Design review: a minibinder against a RelE/ParE family toxin

The target is a bacterial RelE/ParE family toxin from a type II toxin-antitoxin system, possibly a single domain of it: MKYEIEIRKRAEKDLSSIRKSDAQRIADSIFALEDGLTGDIKRLTNFSPEYRLRIGDWRILFEKSENKVIIYRILHRREAYR

The starting design is a 93-residue minibinder: MELTEFRKIGSGKSYYVRVREDDGSEVKFLVLAKKDKNGNRVELDYWIPKEPNKNLEKFEKLMEEIKKKVTSFEDAEEEIKKEIEEFLKKLEQ

Folding the sequences together gives this model.
Amino acid sequence: MKYEIEIRKRAEKDLSSIRKSDAQRIADSIFALEDGLTGDIKRLTNFSPEYRLRIGDWRILFEKSENKVIIYRILHRREAYR
Amino acid sequence: MELTEFRKIGSGKSYYVRVREDDGSEVKFLVLAKKDKNGNRVELDYWIPKEPNKNLEKFEKLMEEIKKKVTSFEDAEEEIKKEIEEFLKKLEQ
């Protein structure tokens, strides 16, 4: 395990408002980050949070440190900038 | 089956649950406790991976039962963990 996953309160709220089938896919992809930064990840220079993971129509905005990934937001592509 | 991790994974009441199945594989799922819109009752959301999980239906049934039994938002962590442990113990019988 390379990263310990943390989920910010706002991201918890985001996840709970998403249809169960989409939320399950999103949760799977978030937990996969424990083993390394895999998937469709883009670094968003000059933004905070700095990283975006794409899963279908969803965008997971996160930061990372040496051993943590911190999920800030889970947004539909229509709400996400970029 | 053995509960190998039950950990608070955020600033709210969300819990990361890891269960090791008898074949050595692990099921990972997330449980979130929240108050209903009136603030009087506990609502639980849960997310279990759709990937092959020979006990998926059993875990879904467990979580639906836990949703009915957990009544204290303050004690949700203890109540959820207790119900999961009891369920896993019954499966070993």
């Amino acid at each position: 395990m390379k990263y310990e996953i943390e989920i910010r309160k706002r991201a918890e709220k985001d996840l709970s408002s998403i249809r169960k089938s989409d939320a399950q896919r999103i949760a799977d992809s978030i937990f996969a980050l424990e083993d390394g930064l895999t998937g469709d990840i883009k670094r968003l220079t000059n933004f905070s949070p700095e990283y975006r993971l794409r899963i279908g129509d969803w965008r997971i905005l996160f930061e990372k440190s040496e051993n943590k990934v911190i999920i800030y937001r889970i947004l539909h592509r229509r709400e996400a900038y970029r | 089956m053995e509960l190998t991790e039950f950990r608070k994974i955020g600033s709210g009441k969300s819990y990361y649950v890891r269960v090791r199945e008898d074949d050595g594989s692990e099921v990972k799922f997330l449980v979130l406790a929240k108050k209903d819109k009136n603030g009087n009752r506990v609502e639980l959301d849960y997310w279990i991976p759709k990937e092959p999980n020979k006990n998926l239906e059993k875990f879904e049934k467990l979580m639906e039962e836990i949703k009915k039994k957990v009544t204290s938002f303050e004690d949700a962590e203890e109540e959820i963990k207790k119900e999961i442990e009891e369920f896993l113990k019954k499966l070993e019988q």

The site combines a target strand, E4 to I7, with a helical face where nonpolar L15, A23 and F31 lie among polar E12, K20, Q24, D28 and E34. The binder meets it with four strands and their loops. All structures and outcomes here are computed, so each verdict reflects a predicted interface and not a measured affinity. Each step modifies the reference, the best design so far, and is judged against it.

1. S14->L and Y16->L alter binder strand 2, and W47->F alters strand 4. S14 hydrogen-bonds to target E12, Y16 to target E34 while touching F31, and W47 rests against target L15 and A23. There is reason to expect that the trio makes binding neither stronger nor weaker, and the starting design stays the reference. F47 adds target Q24, while the leucines keep nonpolar contacts but lose the hydrogen bonds. Gains and losses may cancel.

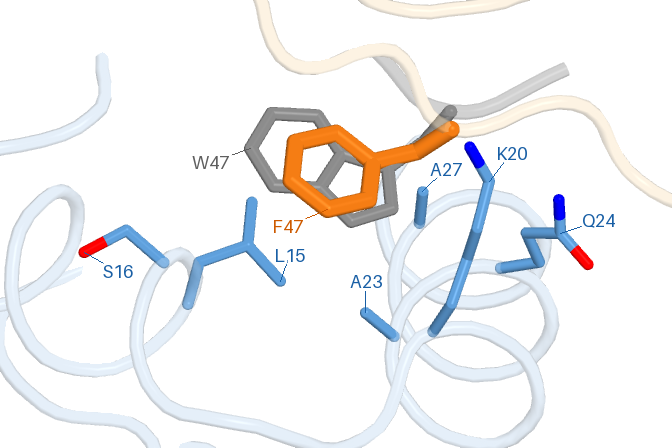
W47->F near target L15, A23 and Q24, with the old side chain gray, the new one orange and target residues blue. Each close-up shows one of several predicted models, with close polar atoms joined by dashes; the text goes by what most predictions agree on, which may be fewer bonds.

2. I9->L and G12->A in a binder loop accompany I48->H on strand 4. I9 pairs backbone to backbone with target I7, while G12 and I48 graze target E12 and Q24, respectively. Compared with the reference, this binder shows a predicted loss of affinity. It cannot be placed reliably on the target, so contacts offer no explanation.

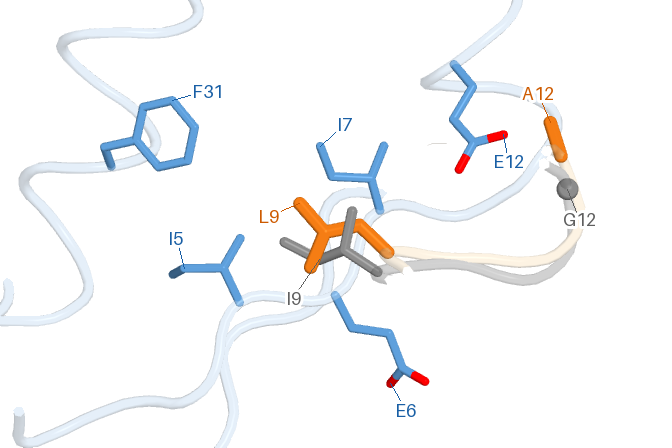
I9->L and G12->A beside target I5, I7 and E12.

3. R18->K, on strand 2, replaces an arginine that forms a salt bridge with target E34. The predicted effect on binding is about neutral, and R18 stays. Lysine makes the same bridge, suggesting that either positive side chain serves.

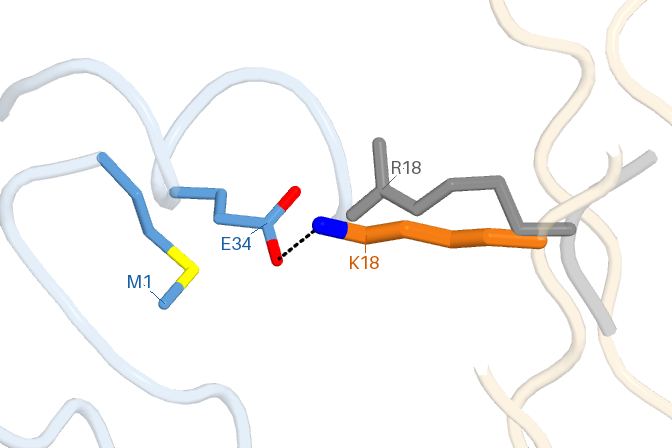
R18->K with target M1 and E34.

4. Y46->R, on strand 4, replaces a tyrosine that lies against target K20 and hydrogen-bonds to it. Binding is expected to be weaker. No dependable bound arrangement emerges, but repulsion between arginine and the target lysine is a plausible cause.

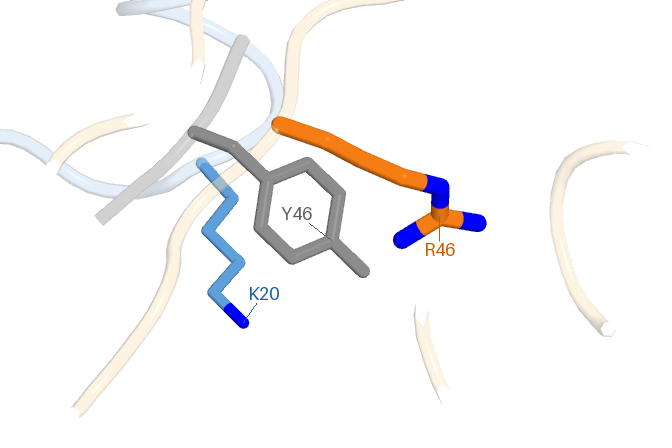
Y46->R next to target K20.

5. I9->F, K28->E and W47->V come together. I9 pairs with the target strand, K28 on binder strand 3 forms a salt bridge with target E34, and W47 covers target L15 and A23. This binder shows a computed loss of affinity, and its placement is uncertain. An acid facing target E34 or a smaller side chain at binder position 47 could hurt, but no substitution is isolated.

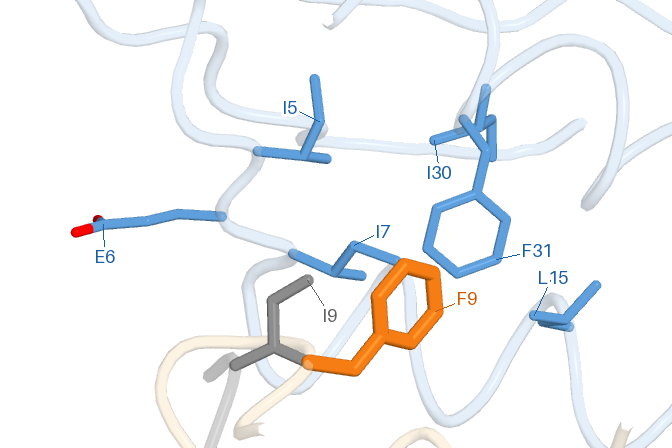
I9->F among target I5, I7, I30 and F31.

6. P49->Y replaces a proline that touches target D28 from the loop after strand 4. The modelled effect on binding is strongly positive, and this design becomes the reference. Y49 reaches target F31 as well as D28. Binder K28 also gains contact with F31, and binder R7 hydrogen-bonds to the backbone of target I5. The tyrosine ring probably helps bury the target phenylalanine.

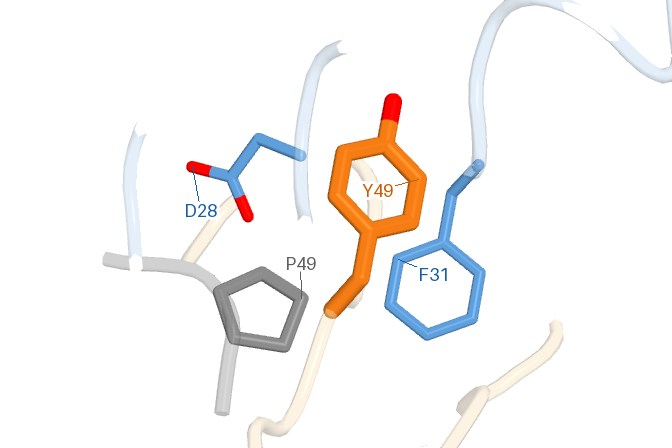
P49->Y with target D28 and F31.

7. L32->K puts a charge on strand 3, where leucine leans against target E12. There is reason to expect much weaker binding. K32 forms a salt bridge with E12, but binder I9 loses its contact with target I5 and its backbone bond to target I7. The new ion pair apparently cannot repay the disrupted strand pairing.

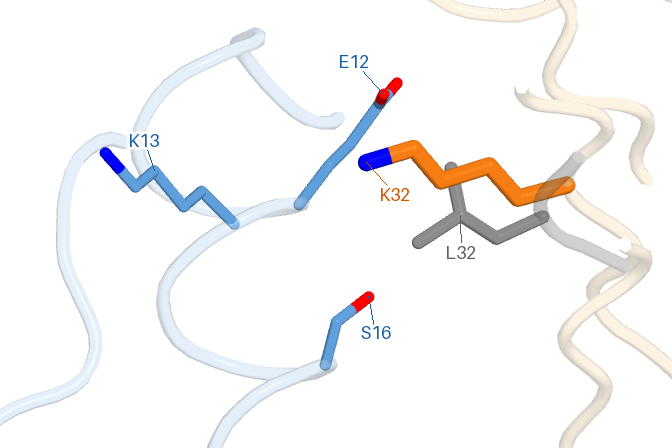
L32->K near target E12, K13 and S16.

8. W47->F is now made alone, replacing a tryptophan that contacts target L15, A23 and A27. Compared with the reference, the binder shows a predicted gain in affinity, and F47 is carried forward. It keeps those partners and adds target K20 and Q24, while binder K50 settles against target D28. The smaller ring seems to fit better. In step 1, the accompanying leucines or the absence of Y49 may have hidden this benefit.

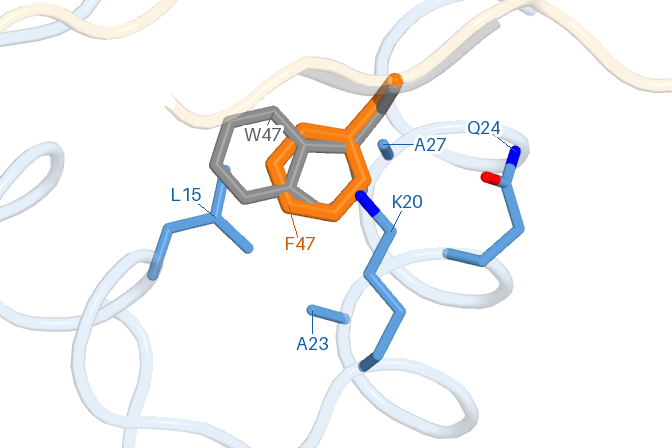
W47->F amid target L15, K20, A23, Q24 and A27.

9. S14->K replaces the serine that touches and hydrogen-bonds to target E12. The computed effect on binding is strongly negative. The complex is too uncertain to read. Although the charges are complementary, lysine may be too long to reproduce serine's close hydrogen bond.

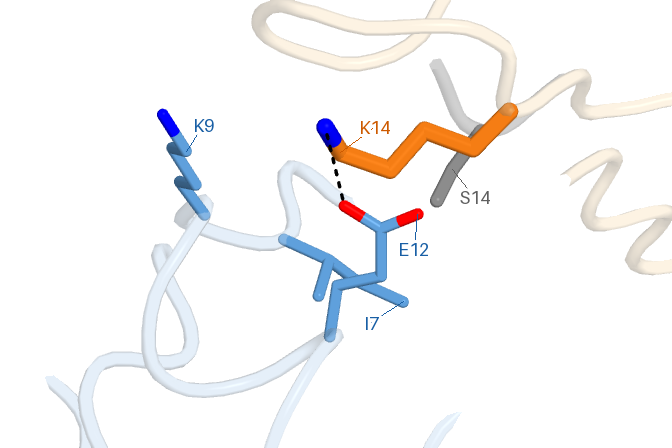
S14->K beside target I7, K9 and E12.

10. This step combines R7->T, D45->L and K50->R. R7, on strand 1, has a salt bridge to target E4 and a hydrogen bond to target I5. D45, on strand 4, has no lasting partner, and loop residue K50 meets target Q24 and D28. Binding is expected to weaken. L45 and binder L32 pick up target S16 and E12, respectively, but T7 disengages, R50 keeps only Q24, and binder I9 loses target I5 and E6. The looser hold on the target strand is a likely contributor.

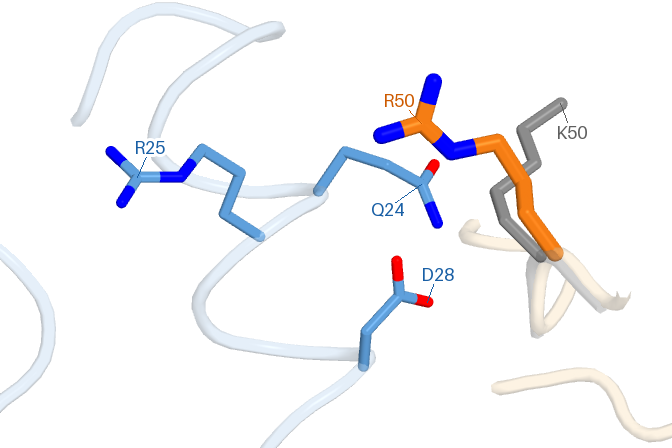
K50->R with target Q24, R25 and D28.

11. G10->S and S14->T are combined with D45->L. Loop residue G10 only brushes target I7, S14 hydrogen-bonds to target E12, and D45 makes no consistent contact. The binder shows a modelled gain in affinity and becomes the reference. S10 lies against target I7, both S10 and T14 hydrogen-bond to target E12, and L45 and binder K34 engage target S16. Some contacts lapse, including that of binder L30 with target I7. Richer hydrogen bonding around E12 may explain the gain, though the credit belongs to the set.

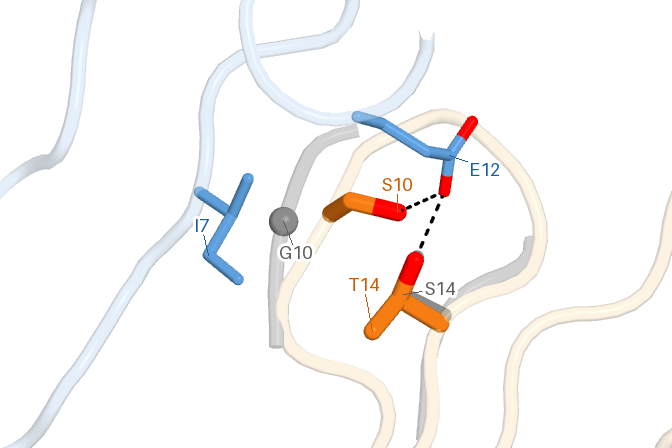
S14->T and G10->S near target I7 and E12.

12. Y46->L, I48->E and K50->N alter strand 4 and the following loop. The old residues use their backbones to hydrogen-bond to target K20, Q24 and D28, respectively, and K50 also touches Q24. The predicted effect on binding is strongly negative. E48 retains its bond, but L46 merely skims target Q24 and N50 has no stable contact. These side chains may help hold the backbone in position.

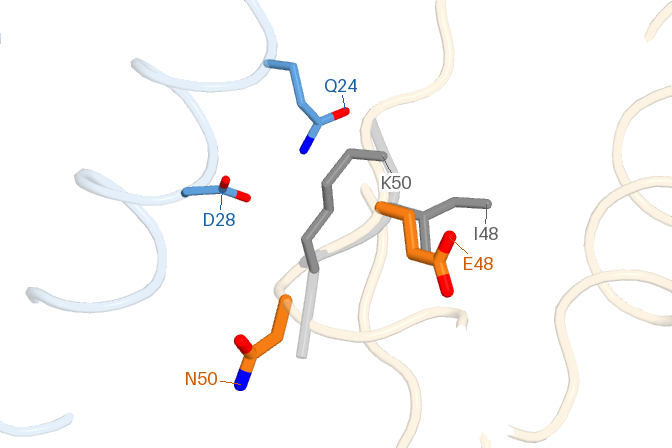
I48->E and K50->N with target Q24 and D28.

13. F47->G removes the ring seated among target L15, K20, A23, Q24 and A27. There is reason to expect that this makes binding far weaker. Glycine makes only glancing contacts, and binder K50 loses target Q24 and D28. The ring probably both fills a nonpolar hollow and steadies the nearby loop.

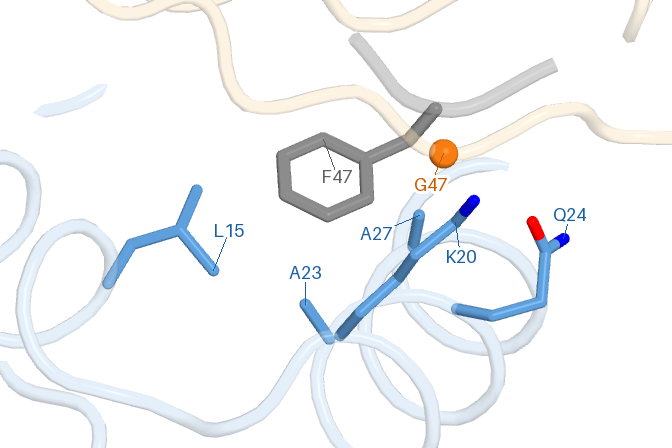
F47->G amid target L15, K20, A23, Q24 and A27.

14. L30->I changes the branching of a strand 3 residue that rests on target F31. The binder shows essentially no change in predicted affinity, and L30 stays. Isoleucine meets the same ring, so the exact shape seems to matter little.

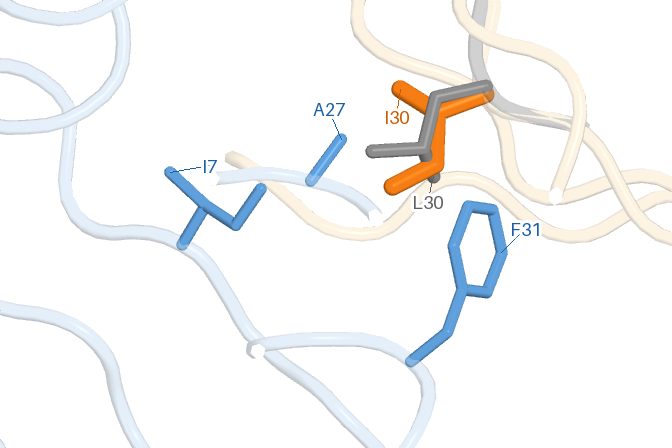
L30->I near target I7, A27 and F31.

15. L45->M replaces the leucine beside target S16. The computed effect on binding is roughly neutral, and the reference is unchanged. Methionine keeps that contact, and its extra reach appears to add nothing.

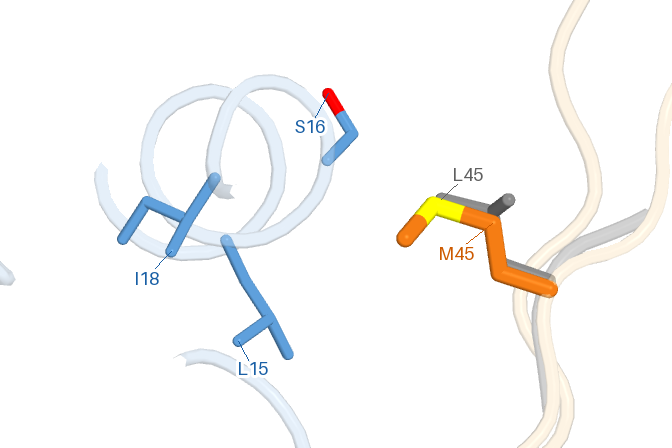
L45->M beside target L15, S16 and I18.

16. K28->Y replaces a lysine that lies along target F31 and pairs with target E34. Binding is expected to be much weaker. No trustworthy bound structure results. Loss of the salt bridge is a reasonable inference, consistent with step 5, though the ring's bulk could also interfere.

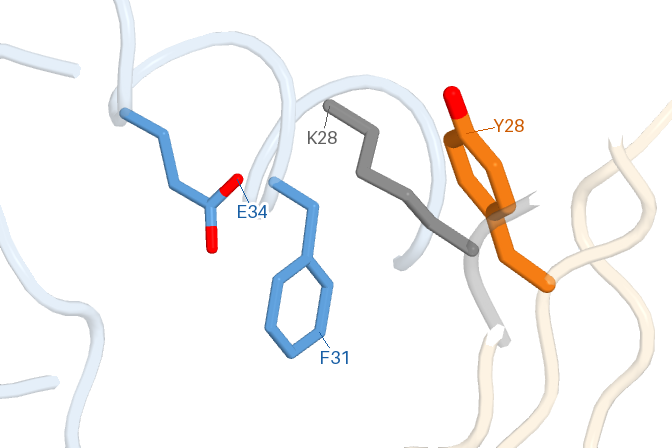
K28->Y with target F31 and E34.

17. L30->F puts a ring where leucine touches target F31. Compared with the reference, the binder shows about the same modelled affinity, and the substitution is not kept. F30 adds target A27 and I30, while binder K50 shifts its packing from target Q24 to D28. The broader contact brings no evident benefit, again suggesting a tolerant position.

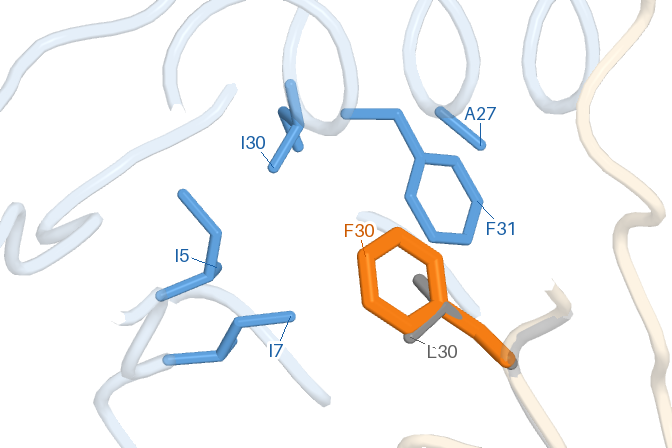
L30->F among target A27, I30 and F31.

The best design is the reference from step 11, which carries G10->S, S14->T, D45->L, W47->F and P49->Y. Its interface is modelled with confidence, and it is predicted to bind far better than the start.

Its sequence is: MELTEFRKISSGKTYYVRVREDDGSEVKFLVLAKKDKNGNRVELLYFIYKEPNKNLEKFEKLMEEIKKKVTSFEDAEEEIKKEIEEFLKKLEQ

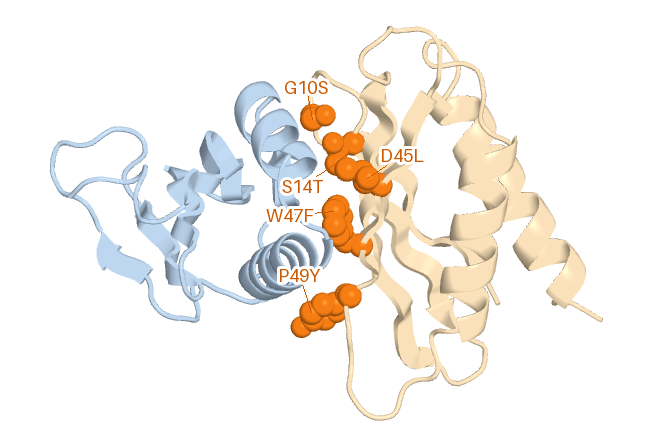
The whole final complex, with the target pale blue, the binder pale orange and side chains that differ from the start as orange spheres.

On the target's helical face, the predictions favor two aromatic anchors, each supported by a single substitution. Phenylalanine at binder position 47 sits among target L15, A23 and A27, where it outperforms tryptophan and far outperforms glycine. Tyrosine at position 49 covers target D28 and F31. Binder positions 30 and 45 accept each of the nonpolar side chains tried.

Around these anchors, the predictions favor lysine at binder position 28 and either arginine or lysine at 18, both facing target E34. Small hydroxyl side chains at binder positions 10 and 14 appear to suit target E12, though they come from a combined step. Binder R7 and the backbone pairing of I9 are worth preserving along the target strand, as are the backbone bonds from binder Y46, I48 and K50 to the helical face.

The predictions argue against lysine at binder positions 14 and 32, despite the nearby target E12, and against arginine at 46, tyrosine at 28 and loss of the ring at 47. An added salt bridge or wider contact is best judged by what happens to the rest of the interface.